Mutating an antibody Fv against the cell fate regulator YlbF

The target is YlbF from Anaerobranca, a cell fate regulator of the YheA/YmcA/DUF963 family that helps control sporulation, competence and biofilm development.

Target sequence: MNIYDKAYELAKSLKELPEYKEYQRLAEIIKKDSNTLEILLDFRKKNYEIQKMQLAGKTVDPKKIEEGKKLYEIIKLNKYANDFLAMEYRLGKIILDLQRILGESIKMEFPVEDITH

Starting antibody, VH then VL, with residues numbered sequentially along each chain: VH: EVQLQESGPSLVKPSQTLSLTCSVTGDPRNIYYWSWIRKFPGNKLEYMGYIVQSGTTGYHPSLKSRISITRDTSKNQYYLQLNSVTTEDTATYYCASGRSRVWGAGTTVTVSS VL: DIVLTQSPATLSVTPGDSVSLSCRASQSVGAFLHWYQQKSHESPRLLIKYADILESGIPSRFSGSGSGTDFTLSINSVETEDFGMYFCQQVDQNPRTFGGGTKLEIK

Predicted starting complex, target first:
Amino acid sequence: MNIYDKAYELAKSLKELPEYKEYQRLAEIIKKDSNTLEILLDFRKKNYEIQKMQLAGKTVDPKKIEEGKKLYEIIKLNKYANDFLAMEYRLGKIILDLQRILGESIKMEFPVEDITH
Amino acid sequence: EVQLQESGPSLVKPSQTLSLTCSVTGDPRNIYYWSWIRKFPGNKLEYMGYIVQSGTTGYHPSLKSRISITRDTSKNQYYLQLNSVTTEDTATYYCASGRSRVWGAGTTVTVSS
Amino acid sequence: DIVLTQSPATLSVTPGDSVSLSCRASQSVGAFLHWYQQKSHESPRLLIKYADILESGIPSRFSGSGSGTDFTLSINSVETEDFGMYFCQQVDQNPRTFGGGTKLEIK
């Protein structure tokens, strides 16, 4: 079996994860409630703005950080929004674990220093 | 940034269907849903409903039997249809971007014989 | 439906005054309340979201406070451009509902 056949099998397995199924179920509920959708989108926009500045090495405006914290507290008041973000976080961890497994499986000859240090 | 502009008839007869178009210009990439709101004489505002990018809609319960919100993605246009109008539907109608909360300029519709 | 009662209906002030506008909900809406400004012949503009979060681009003289059933929009040192209508909106329960508005006018 070639490596790409196995990769497609893994992708199929990811779609069967309880975390992914719950993530999709919550997404459909949230689409039917514009109030919940609005909270999530406000939070995502603010986080994107903050992350963009951090990646560019810029000082993040303290007002943006405070707004992000307030929006997160608002999220926690809404069960579906909160549960959706929790599933998203868990899926993200699974993806990172898979990336780590693949990276650790291949020994790179003549390694380059880790630039994240 | 996006800009929204409502268009349609300013006068509609009772029992007919009110049809309005929301035309979107600018960059809509970060906008996931669109709303219709109306303002009655006397400054009373009513949230009529919305459409999500995927086509899912939600409507005010009092309008559910006669409202339809649709989208033409190829034209960047959003539509409001309100069936069986009465003089009580006389209002200024706005479309709005839900997430950015950008509102159109509004279009005034009078329902009369 | 959740009813929002705004008071006063009209508020007459001189530029430079500081003012507070009230919005009272018929039942708790938590922090799920927005404030809008609408000037004559213009569309509404979002000022405050979720009771006390200032929208980007809105002057810092605007602020919001409150939770549950009692909410306040404050304008510190009113400017001539601030005259117009102010509406609160609850986004806790469907349908979303608006208050009847407060007109801010020059004395």

The structures and binding effects described here are all computed predictions; none has been measured.

Does the double mutation VL Asn94→Arg with VL Arg96→Gly make this binder a better binder? No, it is predicted to be a much worse one, so the starting design remains the template. Both residues sit in CDR-L3. In the template, Asn94 hydrogen-bonds to the target's Asp33 and Asn35, while Arg96 hydrogen-bonds to Ser34 and Asn35 and forms a salt bridge with Glu38. Glycine has no side chain to do any of this, which probably hurts, but the mutant has no dependable modelled pose and the two mutations cannot be separated.

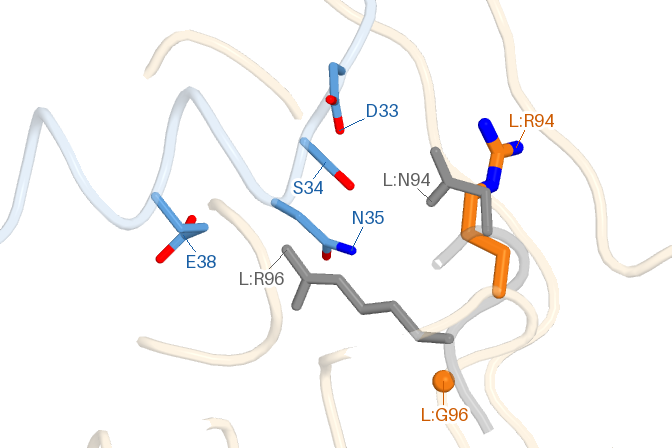
VL Asn94→Arg and Arg96→Gly near target Asp33, Ser34, Asn35 and Glu38, with the old side chains in gray, the new ones in orange and the target's residues in blue. These views use one predicted model apiece and draw its polar contacts as dashes; the text goes by what most predictions agree on, which may be fewer bonds.

Is binding to the target preserved when VH Gly98→Asn in CDR-H3 is combined with VL Leu54→Tyr in CDR-L2? Yes, it is predicted to be essentially preserved, and the template does not change. VH Gly98 makes no steady contact, whereas Asn98 packs against the target's Leu41. VL residue 54 only grazes the target's Glu67, as leucine or as tyrosine. Nearby, VL Lys49 picks up a salt bridge with the target's Asp42. These additions look helpful on paper, yet the contacts do not explain why they bring no predicted gain.

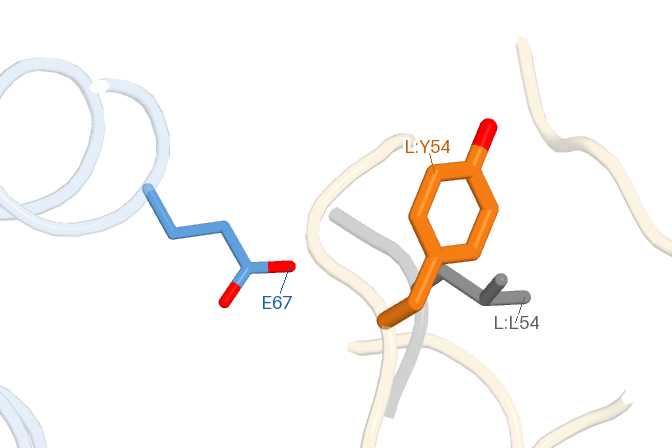
VL Leu54→Tyr beside target Glu67.

Choose one label for VL Asp52→Ser: beneficial, detrimental, or neutral. Detrimental, and by a large predicted margin; the starting design is still the template. Asp52, in CDR-L2, forms a salt bridge with the target's Lys70. Serine is smaller and uncharged, so it cannot replace that attraction. Whether this accounts for so large a drop is uncertain, because the mutant has no reliable modelled pose to inspect.

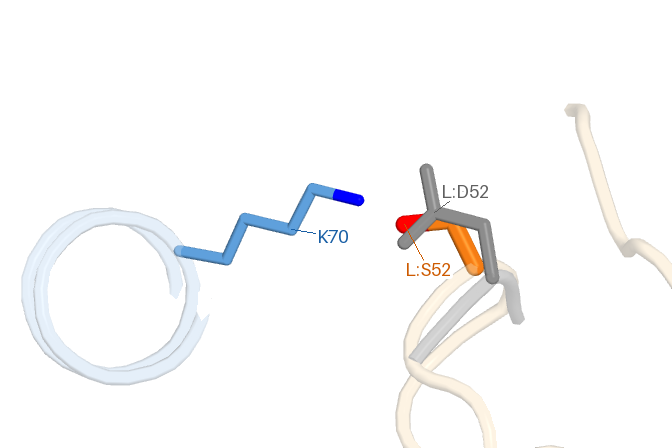
VL Asp52→Ser beside target Lys70.

What's the binding outcome of VH Tyr50→Phe together with VL Tyr50→Asn? A large predicted reduction, which leaves the template as it was. The two tyrosines share a number but sit on different chains. VH Tyr50, in CDR-H2, uses its side chain to hydrogen-bond to the backbone of the target's Lys31, Lys32 and Asp33, and it packs on Ser34. VL Tyr50, in CDR-L2, packs on Ile39, Asp42, Leu71 and Ile74 and hydrogen-bonds to Asp42. Phenylalanine lacks the polar hydroxyl and asparagine lacks the aromatic ring, so both sites plausibly lose something. With no trustworthy pose, the blame cannot be divided.

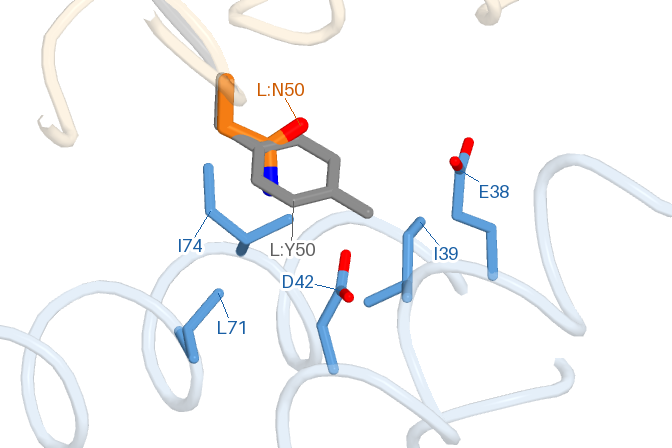
VL Tyr50→Asn, with the mutant laid onto the earlier design's pose, near target Glu38, Ile39, Asp42, Leu71 and Ile74.

With respect to the target, is the mutant carrying VH Ser54→Asp and VL Ala31→Leu predicted to be an improvement on the template? Yes, an improvement, and this mutant becomes the new template. In CDR-H2, Ser54 only brushes the target's Lys31; Asp54 packs on it and forms a salt bridge, although it also lies near the like-charged Glu28. In CDR-L1, residue 31 touches the target's Ile74 only lightly before and after. VH Tyr33 also gains a hydrogen bond to Glu38. The new charge pairing with Lys31 is a reasonable partial explanation, but the mutations were made together and neither can claim the gain.

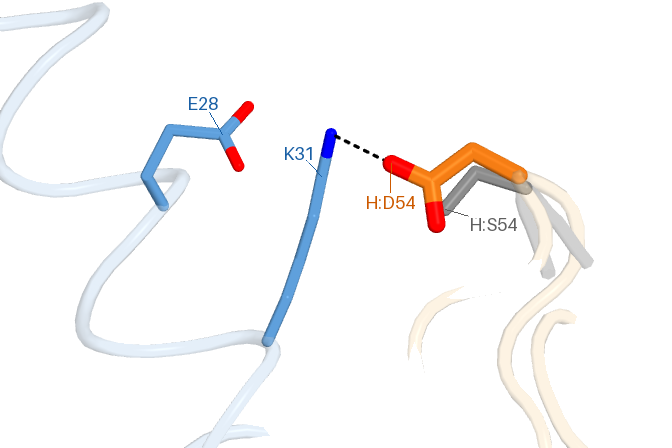
VH Ser54→Asp near target Glu28 and Lys31.

I'm tempted to drop VH Val52→Asn from the panel. Would that mean missing a better binder? No, drop it; binding is predicted to decline, and the template stays. Val52, in CDR-H2, packs on the target's Lys31. Asn52 instead hydrogen-bonds to that lysine's backbone. Around it, VH Tyr33 loses its packing on Leu41, VH Tyr50 loses its hydrogen bond to the backbone of Asp33, and VH Asp54 no longer packs on Lys31. The new polar contact probably does not repay those losses.

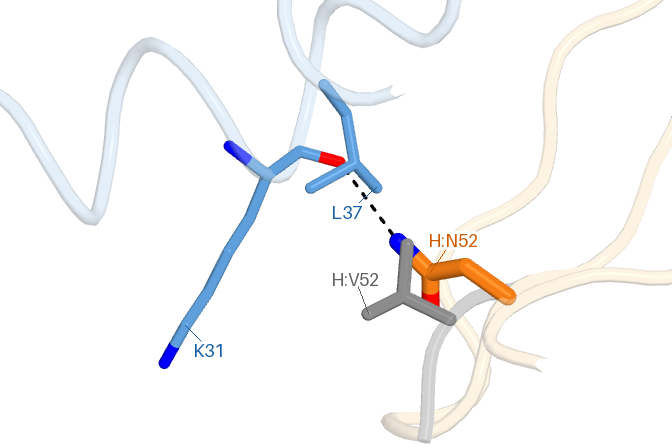
VH Val52→Asn near target Lys31 and Leu37.

Does VH Gly98→Leu make this binder a better binder? No, it's predicted to be no different, so the template is unchanged. Residue 98, in CDR-H3, barely reaches the target's Glu38 whether it is glycine or leucine. Elsewhere the changes run both ways: VL Leu31 now packs on Ile74 and Leu77, while VL His34 loses a hydrogen bond to Glu38 and VL Tyr50 loses its packing on Asp42. These gains and losses may roughly cancel.

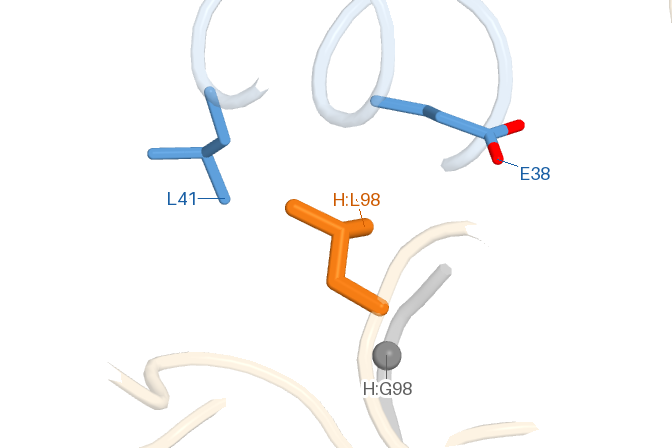
VH Gly98→Leu near target Glu38 and Leu41.

Is binding to the target preserved in the VL Gly30→Gln mutant? Preserved and, by prediction, improved; this mutant is the new template. Gly30, in CDR-L1, has no steady contact, and Gln30 only skims the target's Leu77. Its neighbour VL Leu31 now packs on Ile74 and Leu77, and VH Asp54 is no longer listed close to the like-charged Glu28. Better packing by Leu31 may contribute, but the VH Gly98→Leu mutant showed the same packing without a predicted gain, so the contacts explain this result only in part.

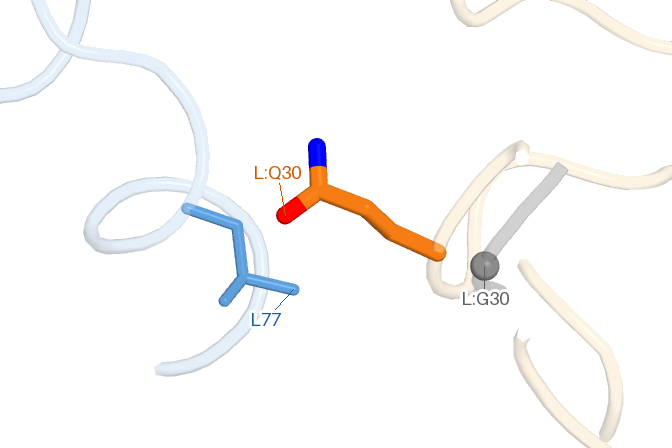
VL Gly30→Gln beside target Leu77.

Choose one label for VH Thr56→Asp: beneficial, detrimental, or neutral. Detrimental, according to the prediction, so the template is kept. Thr56, in CDR-H2, packs on the target's Lys31. Asp56 loses that packing and lies close to Glu28, which carries the same negative charge. VH Tyr32 also stops packing on Leu37. Repulsion from Glu28 is a likely cost, and unlike Asp54, Asp56 shows no salt bridge with a lysine to offset it.

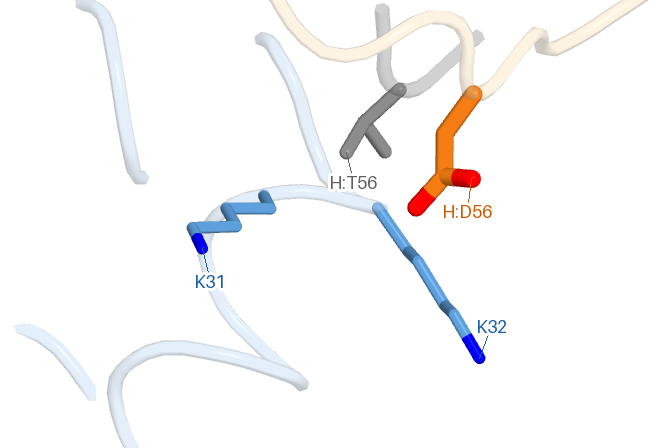
VH Thr56→Asp near target Lys31 and Lys32.

What's the binding outcome of VL Asp52→Ser when it is made on the current template? No meaningful shift is predicted, and the template stands. As before, Asp52 forms a salt bridge with the target's Lys70, and Ser52 merely grazes that lysine. The same mutation in the starting design came with a large predicted loss. The present template also carries VH Asp54, VL Leu31 and VL Gln30, and may depend less on this one charge pair, though the contacts do not prove it.

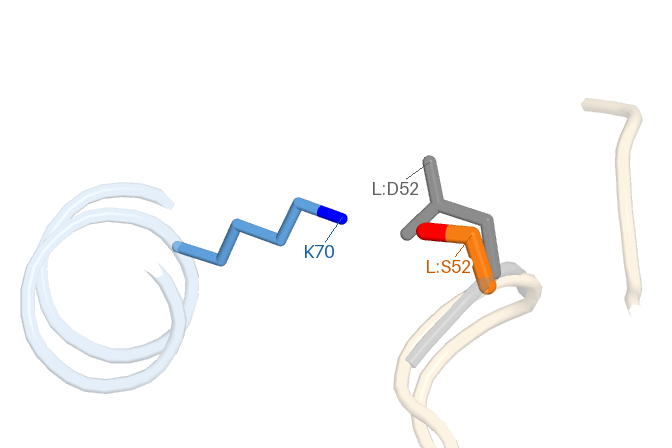
VL Asp52→Ser, made on the later template, beside target Lys70.

With respect to the target, is the VH Asp54→Phe mutant predicted to be an improvement on the template? No, a large step backward, and the template is retained. Asp54 packs on the target's Lys31 and forms a salt bridge with it. Phe54 has no charge to offer, and in the model it packs on Lys70, Leu71 and Ile74 instead. That is a different part of the target, because the whole binder adopts a different pose. A large aromatic side chain probably does not suit the place that Asp54 occupies.

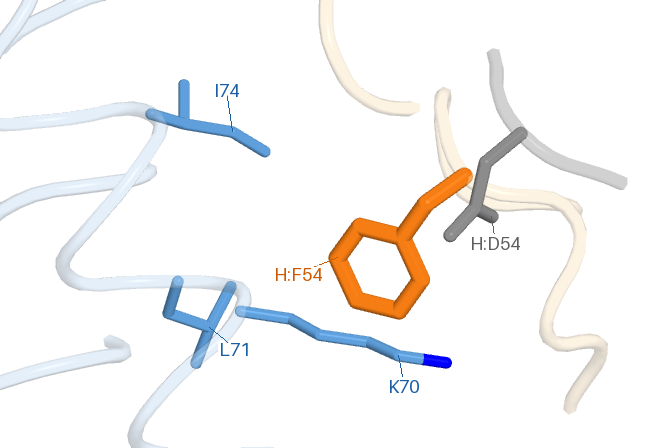
VH Asp54→Phe, with the old binder laid onto the new pose, near target Lys70, Leu71 and Ile74.

I'm tempted to drop VH Tyr32→Lys from the panel. Would that mean missing a better binder? No, it is predicted to bind about the same, so the template remains. Tyr32, in CDR-H1, packs on the target's Leu37 and Leu41, and Lys32 keeps only the contact with Leu41. Around it, VH Tyr33 and VH Arg101 gain packing on Glu38, while VH Arg99 moves its packing from Glu38 to Lys45. The neighbours' new contacts may make up for the lost aromatic ring.

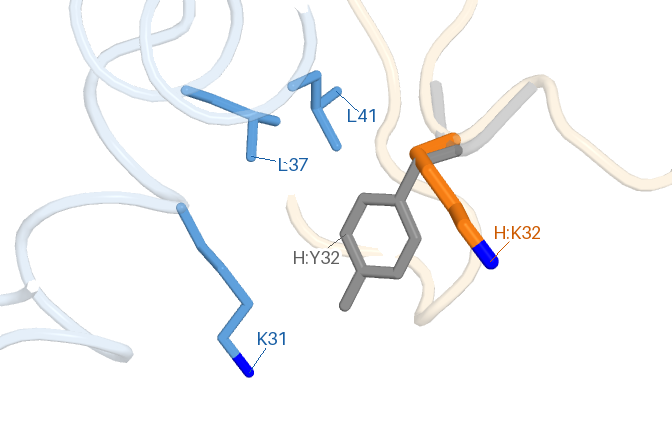
VH Tyr32→Lys near target Lys31, Leu37 and Leu41.

Does VL Asp52→Glu make this binder a better binder? No, it's predicted to be no different, and the template carries on. Glutamate keeps the negative charge but is longer. In the model it just touches the target's Lys70 and the salt bridge is gone, while VH Asp54 again lies near the like-charged Glu28. Since serine was also tolerated here on this template, the salt bridge with Lys70 seems to add little in this setting.

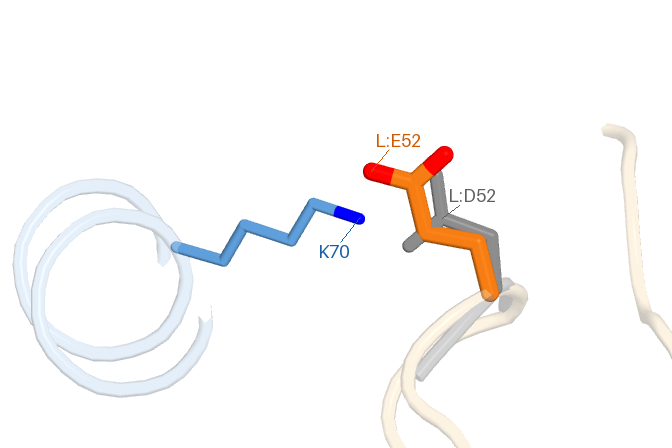
VL Asp52→Glu beside target Lys70.

Is binding to the target preserved in the VL Val91→His mutant? No, it's predicted to be reduced, and the template is not replaced. Val91, in CDR-L3, hydrogen-bonds through its own backbone to the target's Asn35. His91 keeps that bond and also packs on Asn35. Meanwhile VL Leu31 loses its packing on Ile74, and VL Ile53 loses its packing on Leu71. Histidine is larger and more polar than valine, and may disturb the greasy contacts nearby.

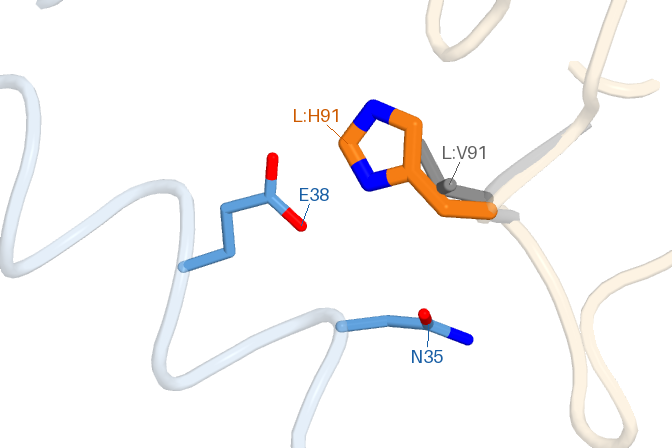
VL Val91→His near target Asn35 and Glu38.

Choose one label for VH Tyr33→Thr combined with VL Phe32→Tyr: beneficial, detrimental, or neutral. Detrimental, the prediction says, so the template holds. In CDR-H1, Tyr33 packs on the target's Leu37 and Leu41, and the smaller Thr33 reaches only Leu37. In CDR-L1, Phe32 packs on Ile39, Ile74 and Leu77. Tyr32 loses Leu77 but hydrogen-bonds to the backbone of Ile74. VL His34 also loses its hydrogen bond to Glu38. Reduced nonpolar packing is a plausible cause, but the two mutations were not tested apart.

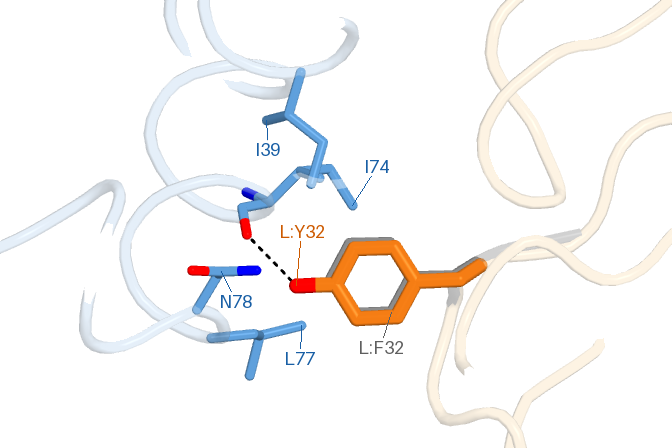
VL Phe32→Tyr near target Ile39, Ile74, Leu77 and Asn78.

What's the binding outcome of VH Arg99→Ser? A predicted improvement, and this mutant becomes the template. Arg99, in CDR-H3, packs on the target's Glu38 and Asp42 and forms a salt bridge with Asp42. Ser99 gives all that up and packs on Leu41. In exchange, VH Arg101 now packs on Glu38 and forms a salt bridge with it, although VL Leu31 loses its packing on Ile74. Removing one bulky positive side chain may leave Arg101 freer to pair with the acidic patch.

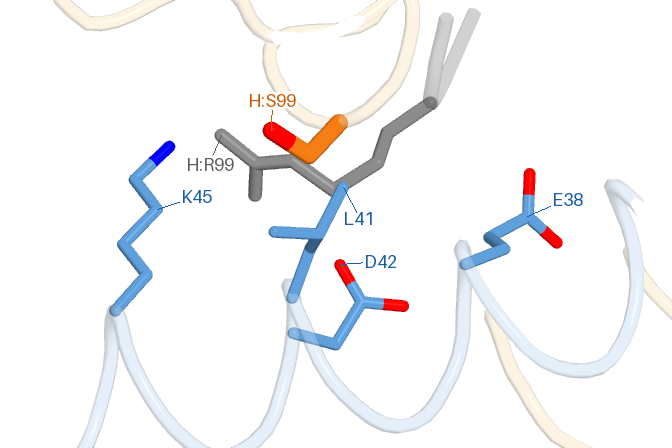
VH Arg99→Ser near target Glu38, Leu41, Asp42 and Lys45.

With respect to the target, is the VL Asn94→Val mutant predicted to be an improvement on the template? No, roughly equal, and the template does not move. Asn94 hydrogen-bonds to the target's Asp33 and Asn35, whereas the nonpolar Val94 barely meets either. These hydrogen bonds therefore seem to contribute little here. Residue 94 was also changed in the very first mutant, but there it became a large, charged arginine and Arg96 was lost as well, so the two results need not conflict.

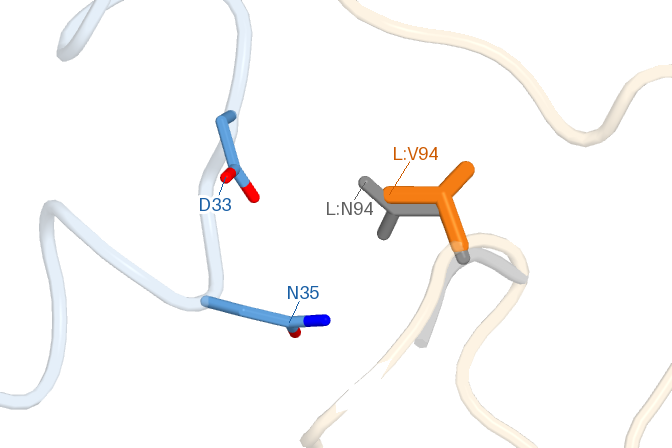
VL Asn94→Val near target Asp33 and Asn35.

I'm tempted to drop VH Tyr50→Gln from the panel. Would that mean missing a better binder? No, it is predicted to bind about the same, and the template is kept. Gln50 still packs on the target's Ser34 but loses Tyr50's hydrogen bonds to the backbone of Lys31, Lys32 and Asp33. VH Val52 gains packing on Lys31, and VH Thr56 gains packing on Lys32, which may compensate. Losing those hydrogen bonds is thus tolerated on this template, so they may not explain the earlier collapse of the paired Tyr50 mutant.

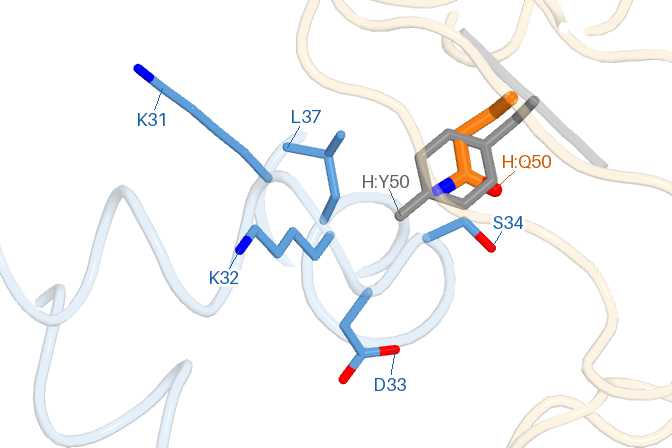
VH Tyr50→Gln near target Lys31, Lys32, Asp33, Ser34 and Leu37.

The best design overall is therefore the mutant that carries VH Ser54→Asp, VH Arg99→Ser, VL Gly30→Gln and VL Ala31→Leu, and it is predicted to bind far better than the starting antibody.

Final antibody, VH then VL: VH: EVQLQESGPSLVKPSQTLSLTCSVTGDPRNIYYWSWIRKFPGNKLEYMGYIVQDGTTGYHPSLKSRISITRDTSKNQYYLQLNSVTTEDTATYYCASGSSRVWGAGTTVTVSS VL: DIVLTQSPATLSVTPGDSVSLSCRASQSVQLFLHWYQQKSHESPRLLIKYADILESGIPSRFSGSGSGTDFTLSINSVETEDFGMYFCQQVDQNPRTFGGGTKLEIK

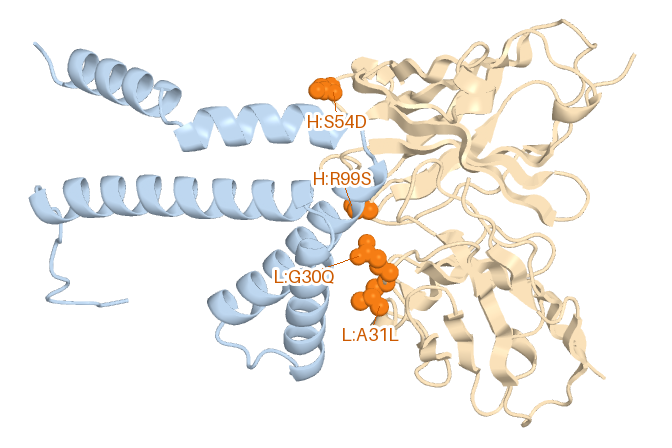
The whole final complex, with the target in pale blue, the binder in pale orange and the side chains that differ from the start shown as orange spheres.

What does this target want from a binder? The predictions favor matching three kinds of surface. Around the target's Lys31, they favor a negative side chain at VH 54 and a small nonpolar one at VH 52. Aspartate at VH 56, nearer Glu28, is best avoided, as is phenylalanine at VH 54. Along the nonpolar stretch of Leu37, Ile39, Leu41, Leu71, Ile74 and Leu77, they favor keeping VH Tyr33, VL Phe32 and VL Tyr50, though each was changed only alongside another residue. VL Leu31 fits here too, with the same doubt. At the acidic Glu38 and Asp42, VH Arg101 and VL Arg96 supply positive charge; Arg101 was never mutated and Arg96 never alone, while serine is preferred to arginine at VH 99.

Valine suits VL 91 better than histidine, and glutamine suits VL 30 better than glycine. Other positions look forgiving: VH 98 accepts several side chains, and on the later templates VH 32, VH 50, VL 52 and VL 94 each tolerate a change. VL 52 is the caution, since serine there was predicted to be very harmful in the starting design. A contact's value depends on its surroundings, so a mutation is worth judging again whenever the template changes.